The target was a polyketide cyclase from Pseudomonadota.

Target sequence: MERFALARVALTAQTLQSRLGIAVLADCCASIDRVLWHDGAEGEIYCLWGQFLVRRACLRGGVRFALPECPNALAWTLTETADGGAVMIHCTIARVDPEPEFVESIETFVEDWRIGLERCFG

Starting nanobody (VHH) sequence: QVQLQESGGGLVQPGGSLRLSCAASGFTGEIISSNWVRQAPGEGREWVSSINESSGKTYYADSVKGRFTIARDNVKNTLYLLMDSLKSDDTAVYYCARTYKIDDRSGSFLYSWGQGTQVTVSS

The predicted pose of the binder on its target:
């Protein structure tokens, strides 16, 4: 299952990679209440699904975050768009048919990222 | 279906202590994380404390660090919040919230909230 959104902010892959670290997750997404600790590549967060380890990696087009403790292999990417006018938010889970309540929570999470990126960088 | 119920709240004077409990009923799978969250009148929800069930590491909000202790009883599968040196600012409804890895064919995990227990700190 996957969900997409576009944040209307002009950010490059380089800016995403340099500025969108674990330390700012709670500032950029309302679904992430607090960063408990971080060391650049890893950290722990309290989010709408509870407390989880989070891992960060750079991609050619931006950054990827993942919850390795999530049984659904939840991950999301924030990447530049071809026209440079927006950031693509792409959230995935490794499940075909998740419960409707969980689908709703993913949709909330993606929307909170869209709003949060526009607030933090708009 | 997991149901969580908090207990142990009440009225206490500043400097007092309380122990909150969180009991689970229904089917439960492997627990991933356990959390306490509170909501004061007219305010949003505030994270208080967490325990990562895999590592056993505990985390506390700065406002409660050194005064509150999160604990669990692995045998009874019960979550506790031990609250010492209570202040008027600790007045809130306290909720437990737990994340379960459900062993079903859909492979779901469940994040469940309790109904809450009122803590009132008043002179």
């Amino acid at each position: 299952m996957e969900r997409f959104a576009l944040a209307r902010v002009a950010l490059t892959a380089q800016t995403l990679q340099s500025r969108l670290g674990i330390a700012v997750l709670a500032d950029c997404c309302a679904s992430i209440d607090r960063v408990l600790w971080h060391d650049g590549a890893e950290g722990e967060i309290y989010c709408l699904w509870g407390q989880f380890l989070v891992r960060r990696a750079c991609l050619r087009g931006g950054v990827r975050f993942a919850l390795p403790e999530c049984p659904n292999a939840l991950a999301w990417t924030l990447t530049e768009t071809a026209d440079g006018g927006a950031v693509m938010i792409h959230c995935t889970i490794a499940r075909v048919d998740p419960e409707p309540e969980f689908v709703e929570s993913i949709e909330t999470f993606v929307e909170d990222w869209r709003i949060g990126l526009e607030r933090c960088f708009g | 279906q997991v149901q969580l119920q908090e207990s142990g709240g009440g009225l206490v004077q500043p400097g007092g202590s309380l122990r909150l409990s969180c009991a689970a009923s229904g089917f439960t799978g492997e627990i991933i994380s356990s959390n306490w969250v509170r909501q004061a009148p007219g305010e949003g929800r505030e994270w208080v404390s967490s325990i990562n069930e895999s590592s056993g590491k505990t985390y506390y909000a700065d406002s409660v660090k050194g005064r509150f202790t999160i604990a669990r009883d692995n045998v009874k599968n019960t979550l506790y919040l031990l609250m010492d040196s209570l202040k008027s600012d600790d007045t809130a409804v306290y909720y437990c919230a737990r994340t379960y890895k459900i062993d079903d064919r859909s492979g779901s995990f469940l994040y469940s909230w309790g109904q809450g227990t009122q803590v009132t700190v008043s002179s």

Every structure here was computed, and every statement about binding rests on a prediction rather than a measurement.

The first mutant was I32K, in the nanobody's CDR1 (numbering is sequential along each chain). Ile32 rested against the target's Phe52. The mutation was predicted to impair binding severely, and the model could no longer place the nanobody with confidence. A charged, flexible lysine was probably a poor substitute for a compact hydrophobic group beside an aromatic ring.

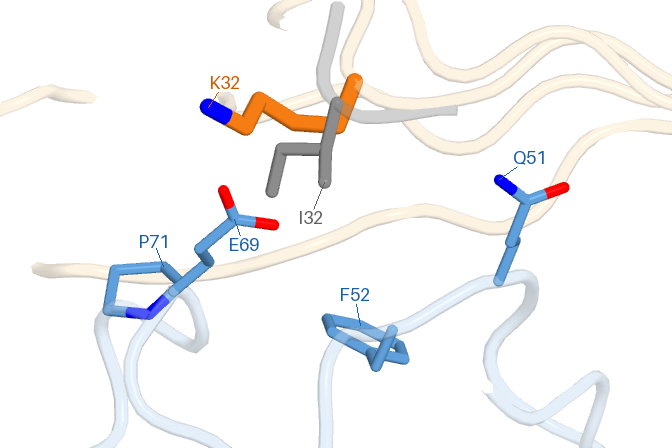
I32K, with the old side chain in gray, the new one in orange and target residues Gln51, Phe52, Glu69 and Pro71 in blue. Only one of the repeated predictions is pictured each time, with dashes for its possible hydrogen bonds; a bond that most other predictions lack is treated as absent in the text.

S108M, in CDR3, replaced a serine that hydrogen-bonded to the target's Arg95 and Glu99. This mutant underperformed the starting design in silico by a wide margin and gave no reliable complex. Methionine lacks the hydroxyl and is much longer, so lost hydrogen bonding and crowding were both plausible causes.

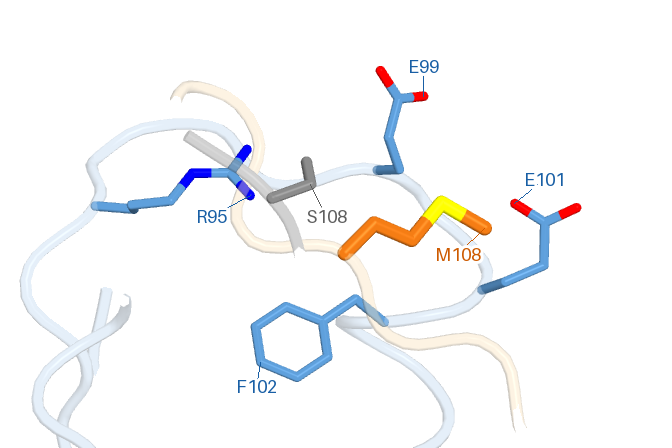
S108M with target residues Arg95, Glu99, Glu101 and Phe102.

Next door, F109I changed a CDR3 ring that nestled among the target's Trp49, Phe52, Cys70, Pro71 and Phe102. The calculation strongly disfavored it relative to the start, leaving its placement uncertain. Hydrophobicity alone was apparently not enough, perhaps because a short, branched chain could not fill this aromatic pocket as a flat ring did.

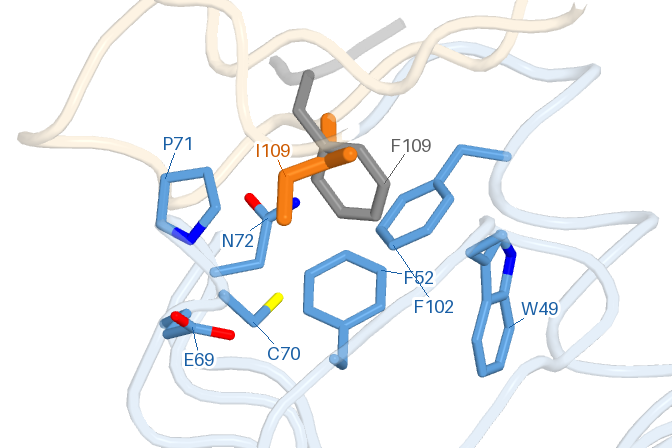
F109I laid onto the earlier design's pose, with target residues including Trp49, Phe52, Pro71 and Phe102.

F109N put a small polar amide in place of the same ring. By the model, this mutant was far less likely to bind than the start, and no convincing arrangement emerged. Together with the isoleucine result, that suggested the pocket needed phenylalanine's size and shape as well as its nonpolar surface.

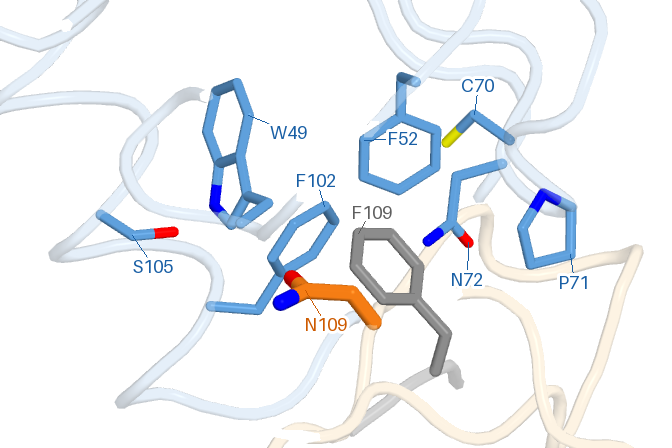
F109N superimposed on the earlier design's pose, with target residues including Trp49, Phe52, Cys70 and Phe102.

In CDR2, S50T added a methyl group to a serine lying against the target's Gln51. The mutant was predicted to bind much more weakly than the start. There was no dependable structure to inspect, but since threonine keeps the hydroxyl, the likeliest problem was a lack of room for the branch.

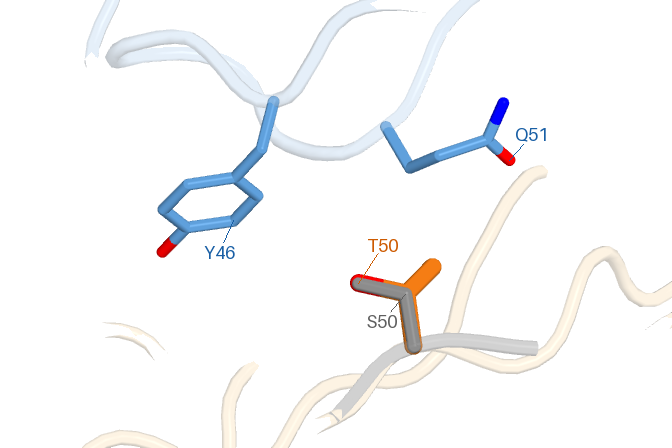
S50T laid onto the earlier design's pose, beside target residues Tyr46 and Gln51.

S54K altered a CDR2 residue that only grazed the target's Glu69. It outperformed the start in silico and became the best design so far, so Lys54 was carried forward. The lysine also made only marginal contact with Glu69, and the contacts did not explain the gain. Longer-range attraction between the opposite charges was one possibility.

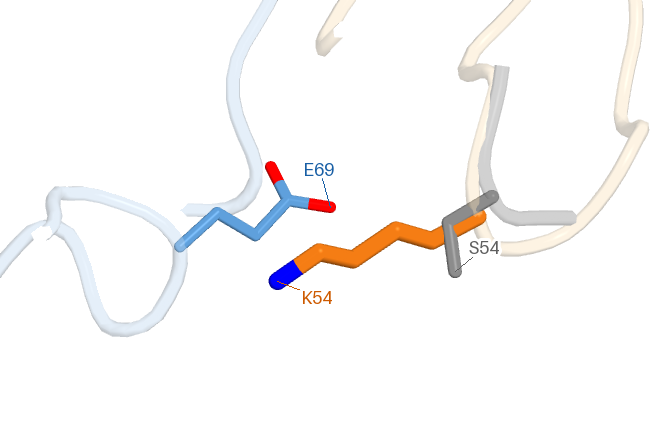
S54K near the target's Glu69.

Y59L, also in CDR2, replaced a tyrosine that lay against the target's Leu36, Trp37 and Glu44 and hydrogen-bonded to Trp37 and Glu44. Compared with the S54K design, it was heavily disfavored by the calculation, which found no trustworthy binding geometry. Leucine probably fell short of the ring's reach, and its side chain could form no hydrogen bonds.

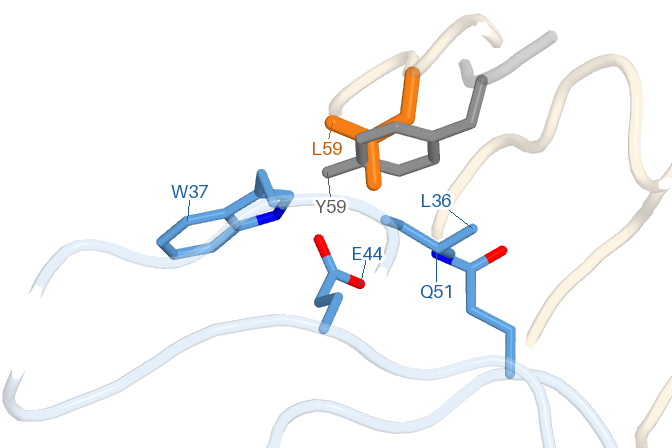
Y59L with target residues Leu36, Trp37, Glu44 and Gln51.

S50D returned to the serine beside the target's Gln51, this time with a carboxylate. Binding was predicted to be greatly impaired relative to the best design so far, and the new contacts could not be assigned. Aspartate may have been too large, with the added cost of bringing a charge into a confined space.

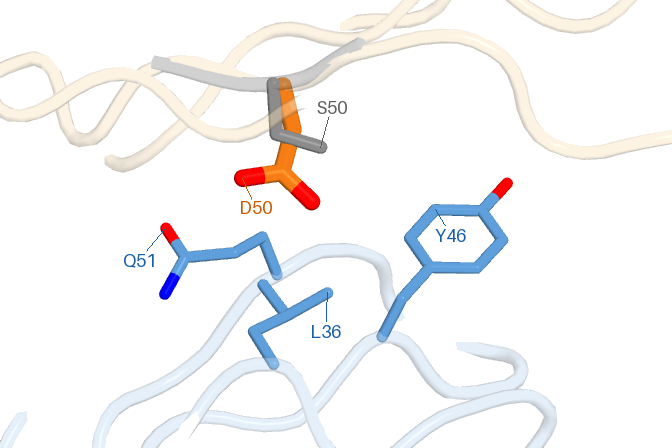
S50D overlaid on the earlier design's pose, with target residues Leu36, Tyr46 and Gln51.

S50V offered the same Gln51 contact a nonpolar side chain. It underperformed the S54K design badly in silico, again without a credible complex. Polar, charged and hydrophobic replacements had all fared poorly, and all were bigger than serine, which pointed to size as the shared problem.

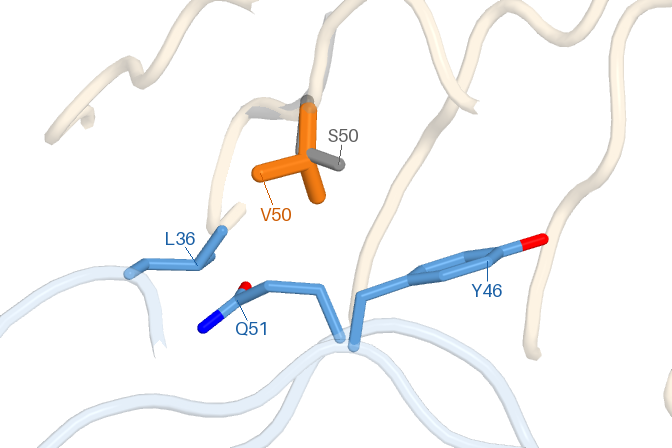
S50V laid onto the earlier design's pose, with target residues Leu36, Tyr46 and Gln51.

Y59W put a larger aromatic group where tyrosine met the target's Leu36, Trp37 and Glu44. The model rated this mutant far less likely to bind than the best design so far and could not settle its position. With neither leucine nor tryptophan tolerated, the site seemed to depend on tyrosine's particular shape, with a hydroxyl at the tip of a single ring.

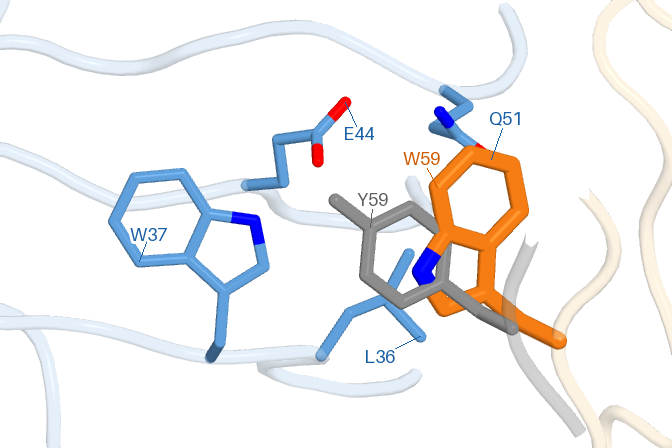
Y59W with target residues Leu36, Trp37, Glu44 and Gln51.

Y111W made the same exchange in CDR3. In the S54K design, Tyr111 hydrogen-bonded to the target's Tyr46 and lay along Tyr46, Leu48, Trp49 and Gly50. Much weaker binding was predicted for the mutant, whose docking was unreliable. The wider, rigid indole may not have fitted against this target loop, or may have been unable to keep the bond to Tyr46.

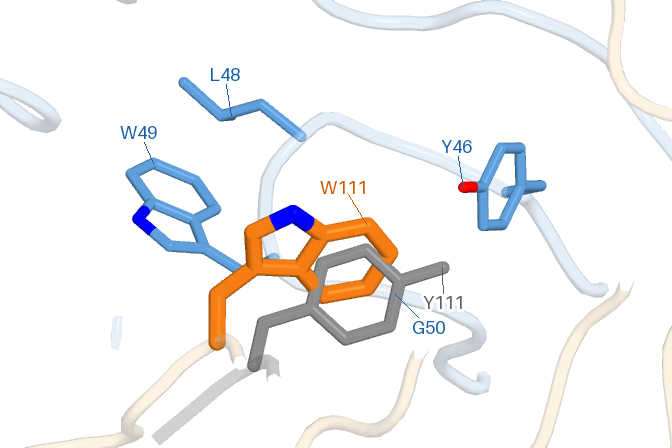
Y111W with target residues Tyr46, Leu48, Trp49 and Gly50.

D104R reversed the charge of a CDR3 residue that made a backbone hydrogen bond to the target's Arg95. The calculation strongly disfavored it against the S54K design and yielded no well-defined complex. The old contact did not explain this, since arginine has the same backbone. Repulsion from Arg95 or a change in the shape of CDR3 might have been responsible.

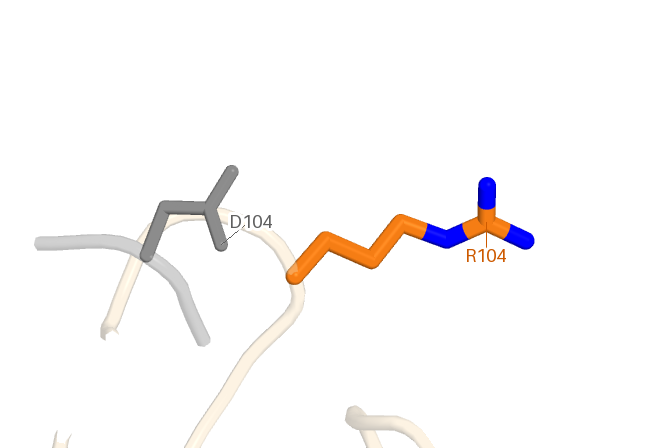
D104R laid onto the earlier design's pose, with no target residue close enough to be drawn.

K101V exchanged a CDR3 lysine that leaned on the target's Pro71 for a short, branched side chain. It was predicted to improve binding greatly, and the mutant carrying S54K and K101V became the best design so far. Val101 still touched Pro71, but contacts shifted further along CDR3. The nanobody's Ser106 gained a backbone hydrogen bond to the target's Asn72, and its Ser108 now pressed against the target's Glu99 and bonded to that residue's backbone. Its Phe109 lost contact with Pro71. Valine probably suited the nonpolar proline ring, and its restricted shape may have helped seat the loop.

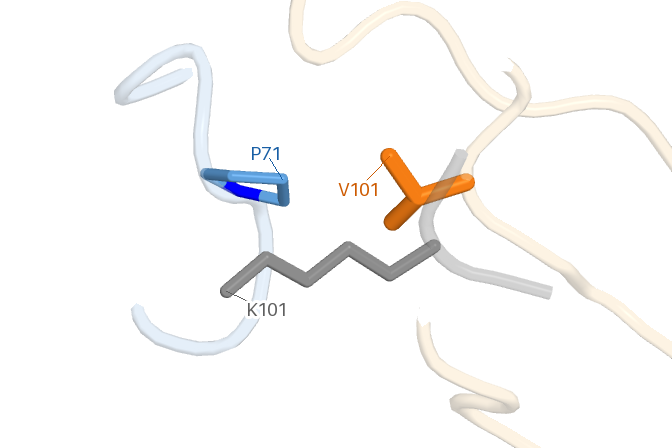
K101V beside the target's Pro71.

Y111K replaced the CDR3 tyrosine that now hydrogen-bonded to the target's Tyr46 and contacted Tyr46, Trp49 and Gly50. This mutant was predicted to bind more tightly than the best design so far, and the mutation was kept. Lys111 retained the bond to Tyr46 and the contact with Trp49, while adding hydrogen bonds to the target backbone at Cys47 and Leu48. A slender chain ending in an amine could probably reach carbonyls that neither tyrosine nor tryptophan could.

Elsewhere in that mutant, the nanobody's Thr99 shifted its packing from the target's Phe52 to Trp49, its Asp103 met the target's Glu99, and its Asp104 formed a backbone hydrogen bond to the target's Arg95. The nanobody's Val101 and Ser106 lost their respective contacts with Pro71 and Asn72, so the gain may have reflected a wider adjustment of CDR3.

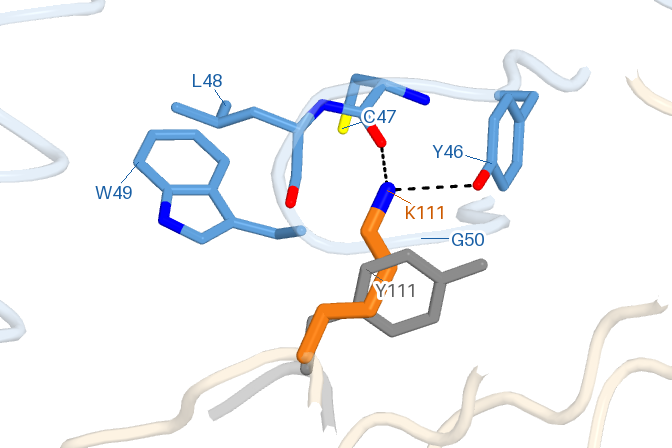
Y111K with target residues Tyr46, Cys47, Leu48, Trp49 and Gly50.

S106R lengthened a CDR3 residue that sat against the target's Pro98. In silico, it greatly underperformed the best design so far. Arg106 formed a salt bridge with the target's Glu99, lay against Arg95 and Glu99, and made backbone hydrogen bonds to Asn72 and Arg95. However, the Pro98 contact disappeared, the nanobody's Lys111 no longer rested on the target's Trp49, and its Asp103 left Glu99, ending both a contact and a like-charge pairing. These changes did not clearly explain so large a drop, though accommodating arginine may have strained the loop.

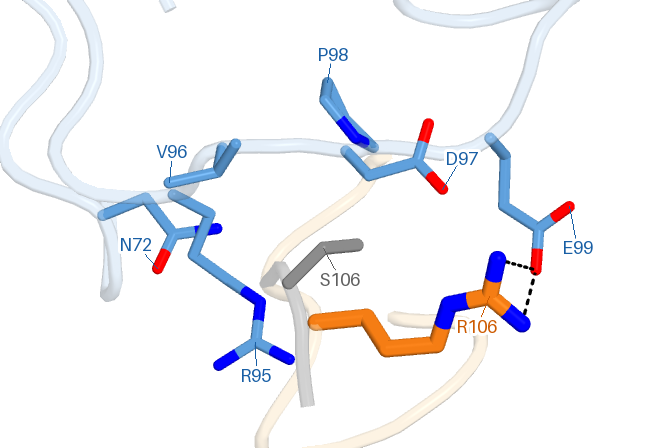
S106R with target residues including Asn72, Arg95, Pro98 and Glu99.

The best design in the series combined S54K, K101V and Y111K. The calculation strongly favored it over the start, and its interface was predicted with confidence.

Final sequence: QVQLQESGGGLVQPGGSLRLSCAASGFTGEIISSNWVRQAPGEGREWVSSINEKSGKTYYADSVKGRFTIARDNVKNTLYLLMDSLKSDDTAVYYCARTYVIDDRSGSFLKSWGQGTQVTVSS

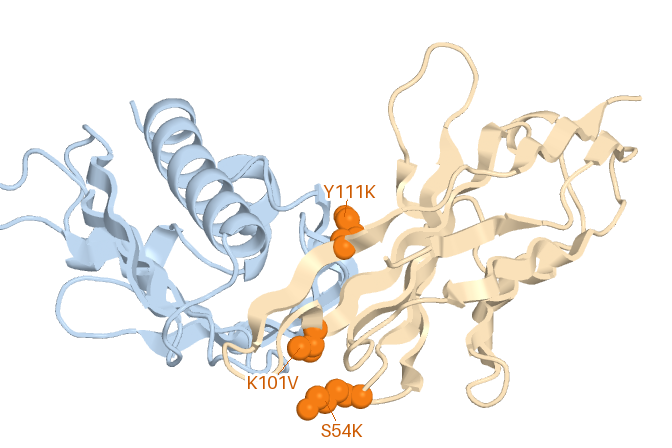
The whole final complex, with the target in pale blue, the nanobody in pale orange and the side chains that differ from the start as orange spheres.

Against this target, the predictions favored closely fitted nonpolar and aromatic anchors on the nanobody: Phe109 in the pocket around the target's Trp49, Phe52 and Phe102, Ile32 against Phe52, and Tyr59 across Leu36, Trp37 and Glu44. The nanobody's Ser33 and Asn52 also hydrogen-bonded to the target's Gln51, and its framework Trp47 covered the target's Arg34, Leu36 and Tyr46, although those positions were never varied.

Around the anchors, the model preferred small serines at nanobody positions 50, 106 and 108, valine over lysine at 101, lysine at the peripheral position 54, and a flexible hydrogen-bond donor, lysine, at 111. The predictions argued against replacing the anchors even with related residues, enlarging those serines, putting tryptophan at 111, or introducing arginine at 104 or 106, even where it offered a new salt bridge.